Antibody variants against ribosomal protein uS15

The helical surface of small ribosomal subunit protein uS15 from Chlamydia abortus poses a mixed chemical problem. Leucine, valine and isoleucine side chains lie among arginines and lysines, so a binder has to cover greasy patches while accommodating the positive charges beside them. Every verdict on binding here comes from a calculation on a predicted structure, and nothing was measured.

The target sequence is: MSLDKGTKEEITKKFQLHEKDTGSADVQIAILTEHITELKEHLKRSPKDQNSRLALLKLVGQRRKLLEYLNSTDTERYKNLISRLNLRK

The starting antibody Fv is: VH: EVQLVQSGAEVKKPGSSVKVSCKASGYDFDFYAIHWVRQAPGQGLEWIGEIAPFYNTTKYNQKFKDRATLTVDKSTSTAYMELSSLRSEDTAVYYCARSDFLFLFFLIDVWGQGTLVTVSS VL: DIQMTQSPSSVSASVGDRVTITCKASQSIYDFLAWYQQKPGKSPKLLIYKGGNLASGVPSRFSDSGSGTDFTLTISSLQPEDFATYFCQQYSSLPLTFGGGTKVEIK

Co-folded model of the target and the binder:
């Protein structure tokens, strides 16, 4: 299950470090977070979809690696990003 | 209902090891980390470490890294904490607890009942 | 490591009183603070997390405020079941660290 192009562009614009930034950790983490949210909502409707469950776990692992990288290189940017993304309930 | 059920109290001699179990139920074990936290009598809470079952990754408080070992058995949804080279100051209640990976990084929401480990000579 | 300094260490209050507990972090934790209630012989129970979110089943008399380094927990009208020790905990980074606790005693 993949994120549509319009949503990716909207997220990139919100989190880009500059207008041409499409690949920074901030942008990648933001896109991953939206994709994770969509997969979680899909799994609420289809709880036995093991392919989507595995995909969700992989995206979560990917995001964790990027967050750990960001935390090790710029802790304040890390804390700001996770606050902006509402990575809590 | 979400539960973390820990093994029973243990009495140990200095220099020995203890292994505490924490069986999880009522949720998808792969989506949560298991933390270990201890509370010495009349004292505050001290974080020992975290294990993420699906990723098989561990993180330790530097104070415990040479003595603590966190493992999981995914087939039984059980986490384990082993503490070696026990001293009398390791006497405490040991808790397991879970945190969500998806949206609430490091927020502990559910705790086990605790396991009293007494270290006496 | 982020040190969490909690005060007071204890408070005696009557039913109906407003109780305030403070917690200070040694560096900014933004709003990544949780409050726990622990009754004697029991494990901690989550009360409040990030930005004043009440955990499921927690009465509305519990609230918090603050961001950055300075935080407060308020019990607006103390009830007999609120006799417990309360802990703050930062979850912005590892290692997870806890305040020293505040024992709330009912007069």
């Amino acid at each position: 299950m993949s994120l549509d192009k319009g949503t990716k562009e909207e997220i990139t614009k919100k989190f880009q470090l500059h207008e041409k930034d499409t690949g920074s950790a901030d942008v990648q983490i933001a896109i991953l977070t939206e994709h994770i949210t969509e997969l979680k909502e899909h799994l609420k409707r289809s709880p036995k979809d093991q392919n989507s469950r595995l995909a969700l776990l992989k995206l979560v692992g990917q995001r964790r690696k990027l967050l750990e990288y960001l935390n090790s290189t710029d802790t304040e940017r890390y804390k700001n990003l996770i606050s902006r993304l509402n990575l809590r309930k | 209902e979400v539960q973390l059920v820990q093994s029973g109290a243990e009495v140990k001699k200095p220099g020995s090891s203890v292994k505490v179990s924490c069986k999880a139920s009522g949720y998808d074990f792969d989506f949560y980390a298991i933390h270990w936290v201890r509370q010495a009598p009349g004292q505050g809470l001290e974080w020992i470490g975290e294990i993420a079952p699906f990723y098989n990754t561990t993180k330790y408080n530097q104070k415990f890294k040479d003595r603590a070992t966190l493992t999981v058995d995914k087939s039984t949804s059980t986490a384990y904490m082993e503490l070696s080279s026990l001293r009398s100051e390791d006497t405490a209640v040991y808790y397991c607890a879970r945190s969500d990976f998806l949206f609430l990084f490091f927020l502990i929401d559910v705790w086990g009942q605790g396991t009293l480990v007494t270290v006496s000579s | 490591d982020i040190q969490m300094t909690q005060s007071p260490s204890s408070v005696s209050a009557s039913v109906g009183d407003r109780v305030t507990i403070t917690c200070k972090a040694s560096q900014s934790i933004y709003d990544f603070l949780a409050w726990y209630q622990q009754k004697p012989g029991k494990s901690p129970k989550l009360l409040i997390y990030k930005g004043g979110n009440l955990a499921s089943g927690v009465p509305s008399r519990f609230s918090d405020s603050g961001s950055g380094t300075d935080f407060t927990l308020t019990i607006s009208s103390l009830q007999p079941e609120d006799f417990a020790t309360y802990f703050c905990q930062q979850y912005s980074s590892l290692p997870l660290t806890f305040g020293g606790g505040t024992k709330v005693e009912i007069k």

Numbering is sequential along each chain and follows no antibody convention. Antibody residues are marked heavy-chain or light-chain. Each mutant is made from and compared with the current lead, which at first is the starting design.

What happens on changing heavy-chain glutamate 50 to aspartate and light-chain asparagine 53 to aspartate?

Prediction: The mutant probably ranks lower, and the lead stays. Either acid at heavy-chain position 50 only grazes target Arg64, and light-chain position 53 has no steady contact before or after. The third heavy-chain loop trades some contacts for others, but nothing clearly explains the result.

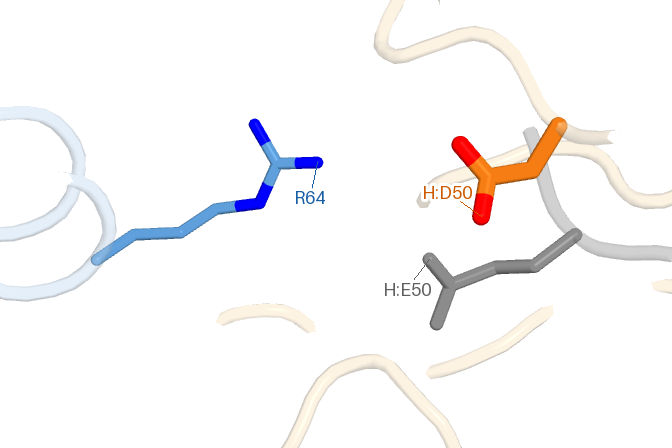
Heavy-chain glutamate 50 to aspartate is shown near target Arg64, with the old side chain gray, the new one orange and the target residue blue. Only one of the repeated predictions is pictured each time, with dashes for its possible hydrogen bonds; the discussion ignores those that don't recur across predictions.

How does heavy-chain phenylalanine 54 to methionine fare?

Prediction: It is a poorer predicted binder and is dropped. The ring rests on target Leu57, while methionine reaches both Leu57 and Val60. However, the pose shifts, and heavy-chain Phe31 leaves target Arg53 and Leu57 for Lys40 and Leu43. A rigid ring may hold the neighboring loop in place better than a flexible chain does.

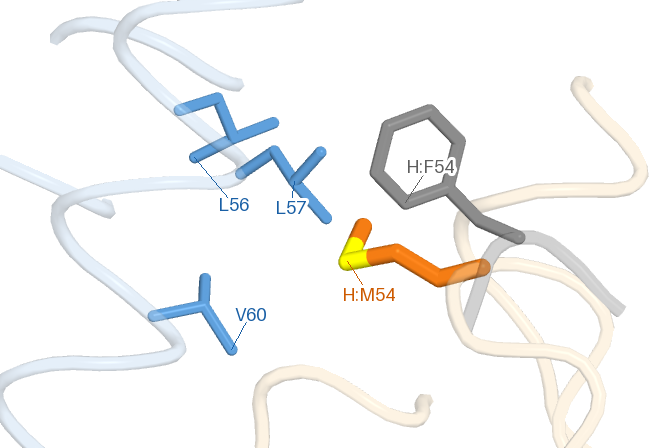
Heavy-chain phenylalanine 54 to methionine is shown with target Leu56, Leu57 and Val60, the old binder laid onto the new pose.

What comes of pairing heavy-chain leucine 102 to alanine with heavy-chain phenylalanine 105 to aspartate?

Prediction: The ranking hardly moves, so the lead is unchanged. In a shifted pose, alanine loses leucine's contact with target Lys40 and its backbone hydrogen bond to Arg63. Aspartate gives up the ring's contacts with target Arg63, Leu67 and Leu87 but forms a salt bridge with Arg88. The gains and losses may cancel.

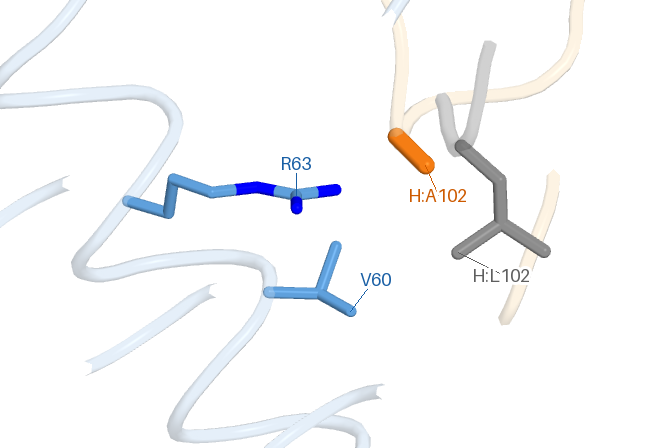
Heavy-chain leucine 102 to alanine is shown with target Val60 and Arg63, the old binder laid onto the new pose.

What does heavy-chain tyrosine 55 to tryptophan do?

Prediction: The calculation has no clear preference, and tyrosine stays. Tyrosine lies over target Leu57, Val60 and Gly61 and hydrogen bonds to the backbone of Leu57 and Gly61. Tryptophan loses that bonding but covers the same patch and extends to target Arg64, so its broader ring may compensate.

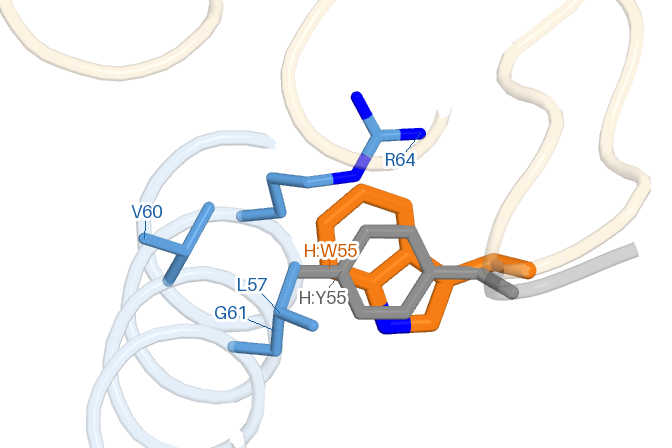
Heavy-chain tyrosine 55 to tryptophan is shown with target Leu57, Val60, Gly61 and Arg64.

What about heavy-chain tyrosine 55 to isoleucine together with light-chain tyrosine 49 to serine?

Prediction: By the model, this mutant is less likely to bind, and it is set aside. Isoleucine touches target Gly61 and Arg64 but loses Leu57, Val60 and the hydrogen bonds to the target backbone. Light-chain position 49, in the framework, has no steady target contact in either form, though it could support the loops. Either mutation may be responsible.

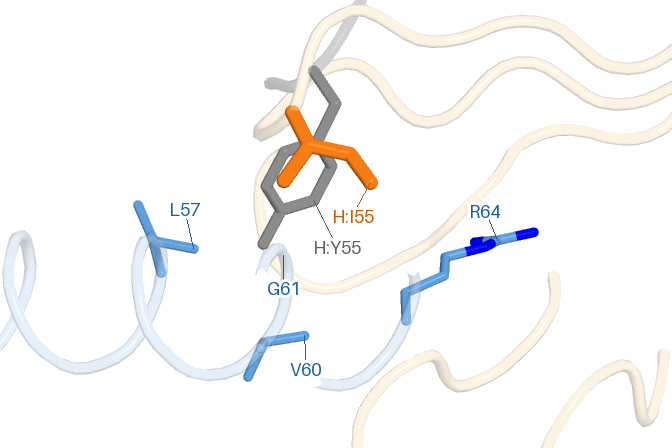
Heavy-chain tyrosine 55 to isoleucine is shown with target Leu57, Val60, Gly61 and Arg64.

What follows from light-chain tyrosine 30 to glycine and light-chain serine 92 to isoleucine?

Prediction: The mutant ranks higher and becomes the current lead. Glycine gives up tyrosine's contacts with target Lys79, Asn80 and Ser83. Where serine only brushed the target, isoleucine settles against Lys79 and Ile82 and makes a backbone hydrogen bond to Tyr78. The pose shifts, bringing heavy-chain Leu104 onto target Arg63, Ile82 and Leu85, while heavy-chain Phe103 leaves target Thr37 and Lys40. Better burial of the greasy patch around target Ile82 is a plausible reason, although the two mutations are not separated here.

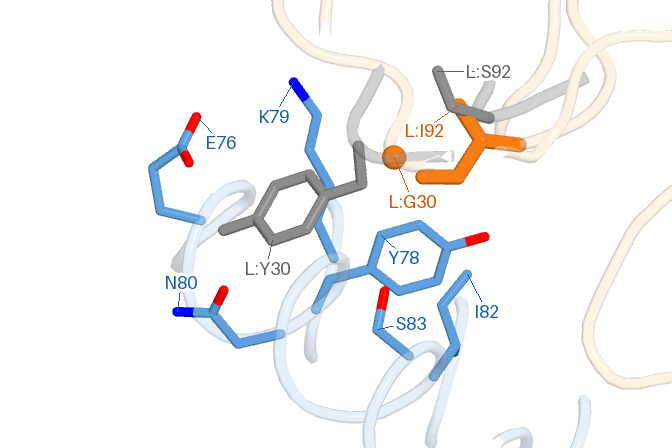
Light-chain serine 92 to isoleucine and tyrosine 30 to glycine are shown with target Tyr78, Lys79, Asn80, Ile82 and Ser83.

How does the model treat heavy-chain phenylalanine 31 to serine?

Prediction: It ranks far lower, so phenylalanine stays. The ring spans target Arg53, Leu56 and Leu57, whereas serine scarcely reaches Arg53 and Leu57. The pose shifts, heavy-chain Asp30 loses its salt bridge to target Arg53, and heavy-chain Asp30 and Tyr55 both leave target Leu57. The ring appears to anchor this end of the interface, covering leucines that a small polar side chain cannot.

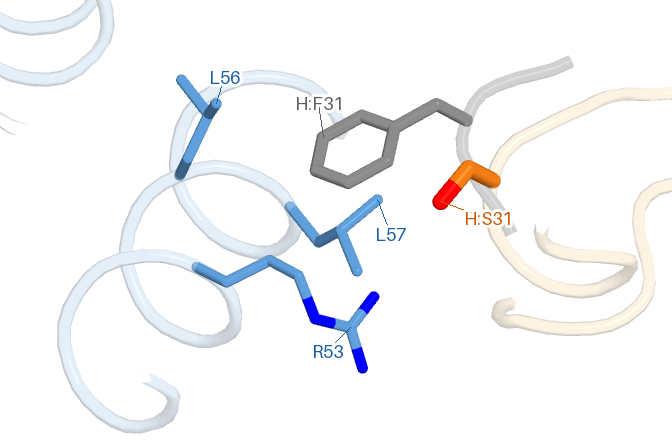
Heavy-chain phenylalanine 31 to serine is shown with target Arg53, Leu56 and Leu57.

What is the effect of heavy-chain phenylalanine 54 to tyrosine?

Prediction: The mutant is level with the current lead and is not kept. Phenylalanine now touches target Leu54 and Leu57, and tyrosine retains Leu57. Elsewhere, target Arg64 loses a salt bridge with heavy-chain Glu50 and gains a hydrogen bond with heavy-chain Thr57. Set beside the methionine result, this suggests that the ring matters and an added hydroxyl is tolerated.

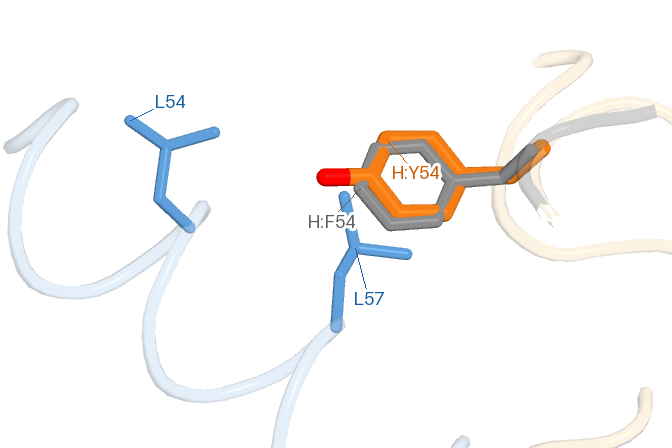
Heavy-chain phenylalanine 54 to tyrosine is shown with target Leu54 and Leu57.

What does heavy-chain leucine 102 to alanine do on its own?

Prediction: The calculation slightly favors it, making it the current lead. Leucine leans on target Lys40 and Leu56, while alanine sits against Val60 and keeps the backbone hydrogen bond to Arg63. Heavy-chain Phe106 also gains contact with target Arg64. A backbone bond needs no long side chain, and the smaller residue may let the loop fit more closely.

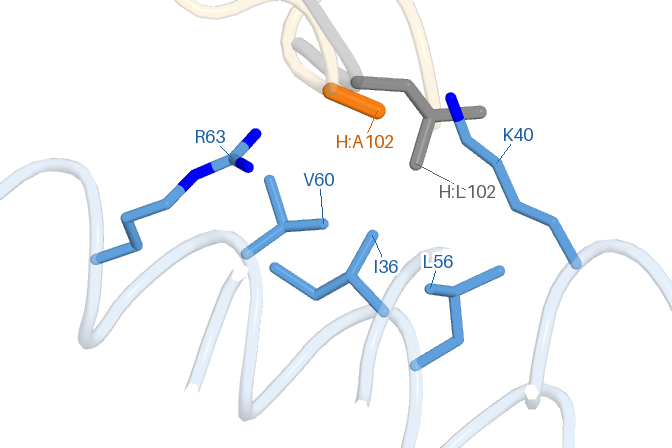
Heavy-chain leucine 102 to alanine is shown with target Lys40, Leu56, Val60 and Arg63.

How do heavy-chain phenylalanine 103 to alanine and light-chain glycine 30 to tyrosine fare together?

Prediction: This is a slightly better predicted binder, and both mutations pass into the current lead. The phenylalanine only skims target Arg63 and Arg64, so alanine has little to lose. The restored tyrosine lies along target Lys79, Asn80 and Ser83 and hydrogen bonds to Asn80. The gain could come from those contacts, from trimming a little-used ring, or from both.

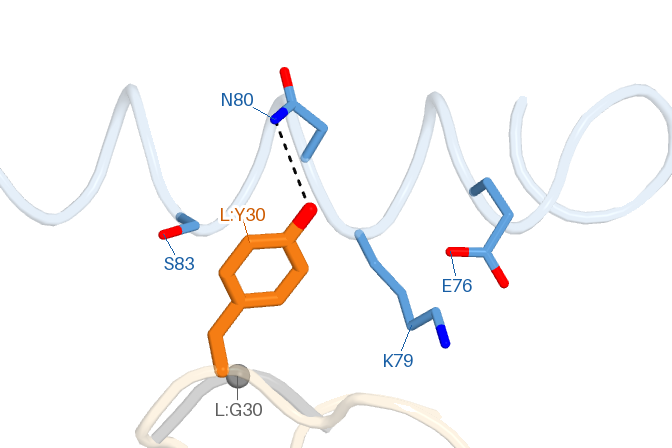
Light-chain glycine 30 to tyrosine is shown with target Glu76, Lys79, Asn80 and Ser83.

What happens with heavy-chain phenylalanine 105 to aspartate plus heavy-chain phenylalanine 106 to lysine?

Prediction: The model finds it about as likely to bind, and the lead stands. Heavy-chain position 105 only grazes target Asn86 either way. Lysine replaces a ring resting on target Arg64 with a like charge, and that arginine loses its salt bridge to heavy-chain Glu50. A new backbone hydrogen bond from heavy-chain Ala103 to the same arginine may offset the expected cost.

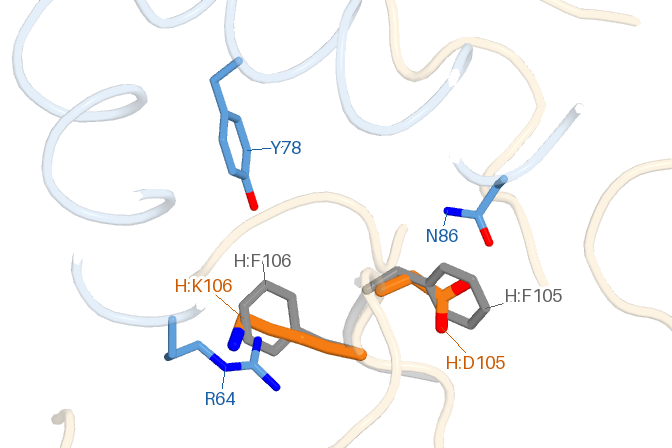
Heavy-chain phenylalanine 106 to lysine and phenylalanine 105 to aspartate are shown with target Arg64, Tyr78 and Asn86.

What results from heavy-chain aspartate 28 to threonine and heavy-chain glutamate 50 to arginine?

Prediction: The rank is much the same, and neither is kept. Threonine loses the salt bridge to target Arg53, as does the neighboring heavy-chain Asp30. The charge reversal exchanges a salt bridge with target Arg64 for one with Glu68, while the third heavy-chain loop gains backbone hydrogen bonds to Arg64. With opposite charges a helical turn apart, the target seems to offer a partner for either sign.

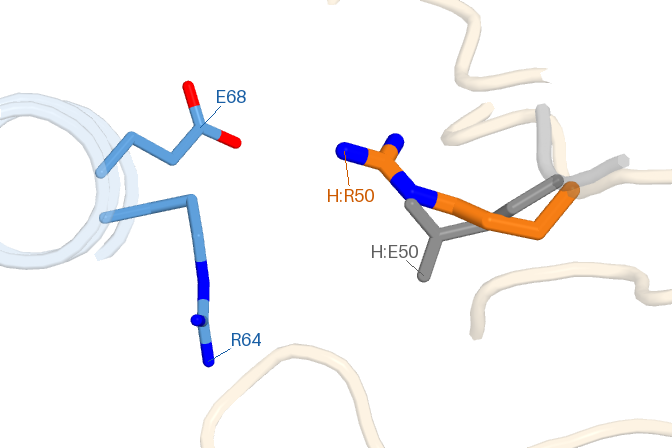
Heavy-chain glutamate 50 to arginine is shown with target Arg64 and Glu68.

Where does heavy-chain tyrosine 55 to aspartate, combined with light-chain glutamine 27 to arginine, rank?

Prediction: It roughly ties with the current lead, which stays. Aspartate loses tyrosine's packing and hydrogen bonds at target Leu57 and Gly61, keeping only a faint touch on Gly61. Arginine loses glutamine's hydrogen bond to target Lys79. Heavy-chain Phe54 and Phe101 gain contacts with target Lys58 and Leu57, respectively, but the contacts do not fully explain the tolerance. A ring at heavy-chain position 55 appears dispensable in this setting.

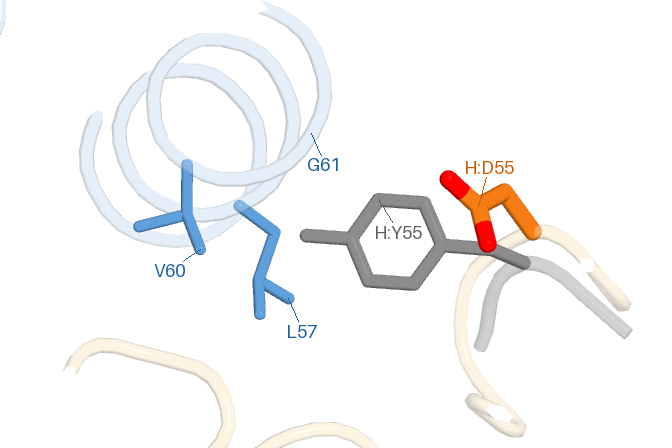
Heavy-chain tyrosine 55 to aspartate is shown with target Leu57, Val60 and Gly61.

What does the calculation make of light-chain isoleucine 92 to tyrosine?

Prediction: The mutation is disfavored, and isoleucine remains. Tyrosine still meets target Ile82 but loses the contact with Lys79 and the backbone hydrogen bond to Tyr78. Farther off, heavy-chain Phe54 and Tyr55 lose target Leu54 and Leu57, respectively. The longer ring may disturb how the whole antibody sits.

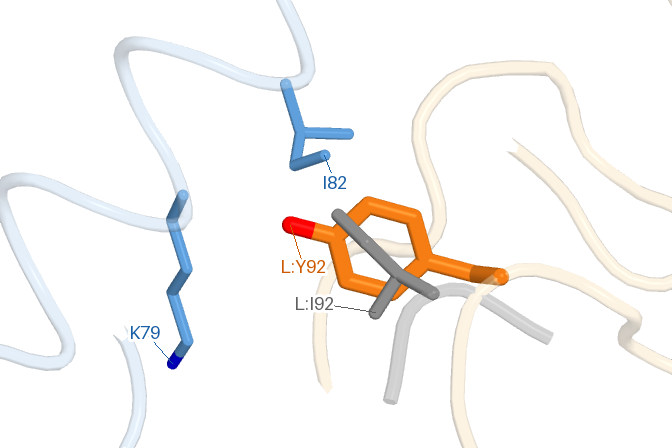
Light-chain isoleucine 92 to tyrosine is shown with target Lys79 and Ile82.

How does heavy-chain leucine 104 to valine compare?

Prediction: It is an equally good predicted binder, or nearly so, and leucine stays. Valine keeps target Arg63 and Ile82 and exchanges Leu85 for Leu67. This greasy patch seems to accept either branched aliphatic side chain.

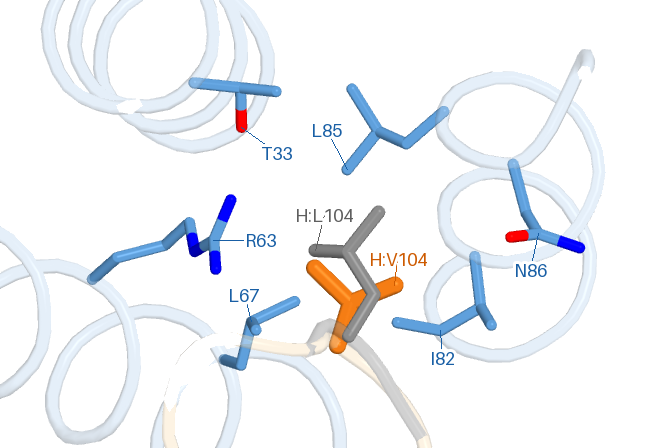
Heavy-chain leucine 104 to valine is shown with target Arg63, Leu67, Ile82 and Leu85.

What does light-chain tyrosine 30 to glycine do alone?

Prediction: The ranking is essentially unchanged, and the lead keeps tyrosine. Glycine loses the contacts with target Lys79, Asn80 and Ser83, while light-chain Lys50 gains a hydrogen bond to target Asn86. Tyrosine thus seems to add little despite its reach. By inference, the earlier paired gains owe more to light-chain Ile92 and heavy-chain Ala103.

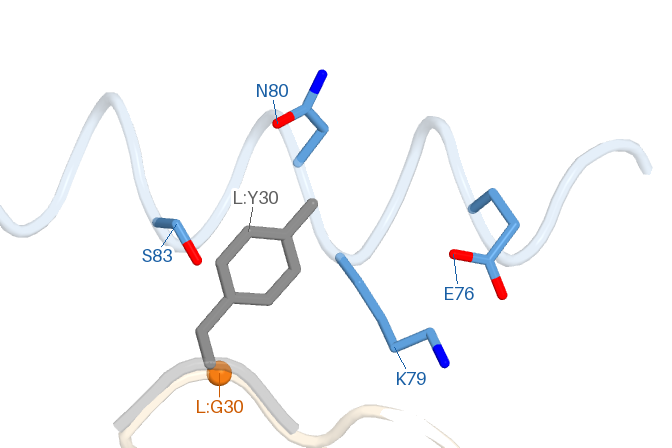
Light-chain tyrosine 30 to glycine is shown with target Glu76, Lys79, Asn80 and Ser83.

What is the outcome of light-chain isoleucine 92 to tryptophan?

Prediction: The mutant is less likely to bind, by the model, and is not kept. Tryptophan touches target Lys79 and Ile82 as isoleucine does, but the backbone hydrogen bond to Tyr78 disappears. Light-chain Gln27 and Ser28 also lose their hydrogen bonds to target Lys79. As with tyrosine, a bulky ring may keep the backbone from its partner.

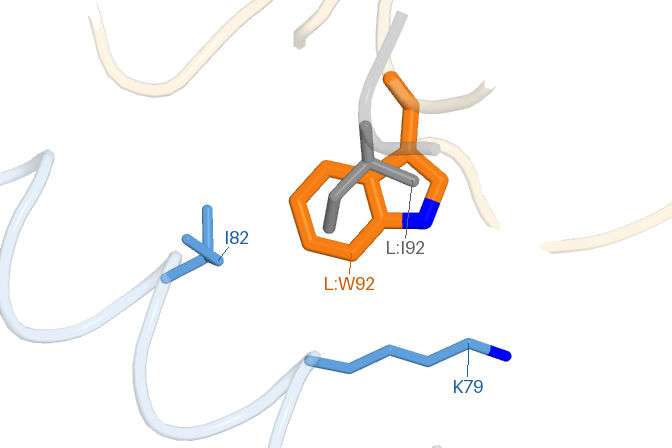
Light-chain isoleucine 92 to tryptophan is shown with target Lys79 and Ile82.

The best design of the series differs from the start by heavy-chain leucine 102 to alanine, heavy-chain phenylalanine 103 to alanine and light-chain serine 92 to isoleucine. It ranks far higher than the start, and its interface is predicted with confidence.

Its sequence is: VH: EVQLVQSGAEVKKPGSSVKVSCKASGYDFDFYAIHWVRQAPGQGLEWIGEIAPFYNTTKYNQKFKDRATLTVDKSTSTAYMELSSLRSEDTAVYYCARSDFAALFFLIDVWGQGTLVTVSS VL: DIQMTQSPSSVSASVGDRVTITCKASQSIYDFLAWYQQKPGKSPKLLIYKGGNLASGVPSRFSDSGSGTDFTLTISSLQPEDFATYFCQQYISLPLTFGGGTKVEIK

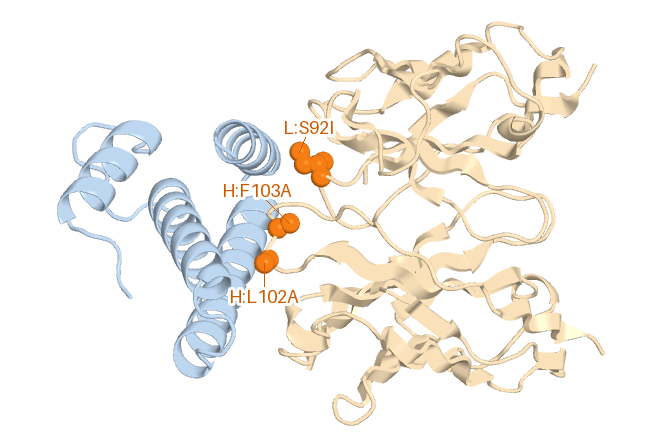
The whole final complex is shown with the target pale blue, the binder pale orange and the side chains that differ from the start as orange spheres.

What does this target want from a binder?

The predictions favor well-fitted hydrophobic cover on two patches. Around target Leu56 and Leu57, they favor phenylalanine at heavy-chain position 31 and an aromatic ring, phenylalanine or tyrosine, at heavy-chain position 54. Around target Ile82, they favor branched aliphatic side chains: isoleucine at light-chain position 92, with its backbone bonded to target Tyr78, and leucine or valine at heavy-chain position 104. Between the patches, near target Val60 and Arg63, they lean slightly toward alanine at heavy-chain position 102 and, less certainly, 103.

Salt bridges to target Arg53, Arg64 and Glu68 are present in the best design, but they can be lost or exchanged in mutants of similar rank. Light-chain position 30 and heavy-chain positions 105 and 106 also look permissive, while the evidence at heavy-chain position 55 is mixed. The predictions argue against a large aromatic at light-chain position 92, methionine at heavy-chain position 54 and, most strongly, a small polar residue such as serine at heavy-chain position 31.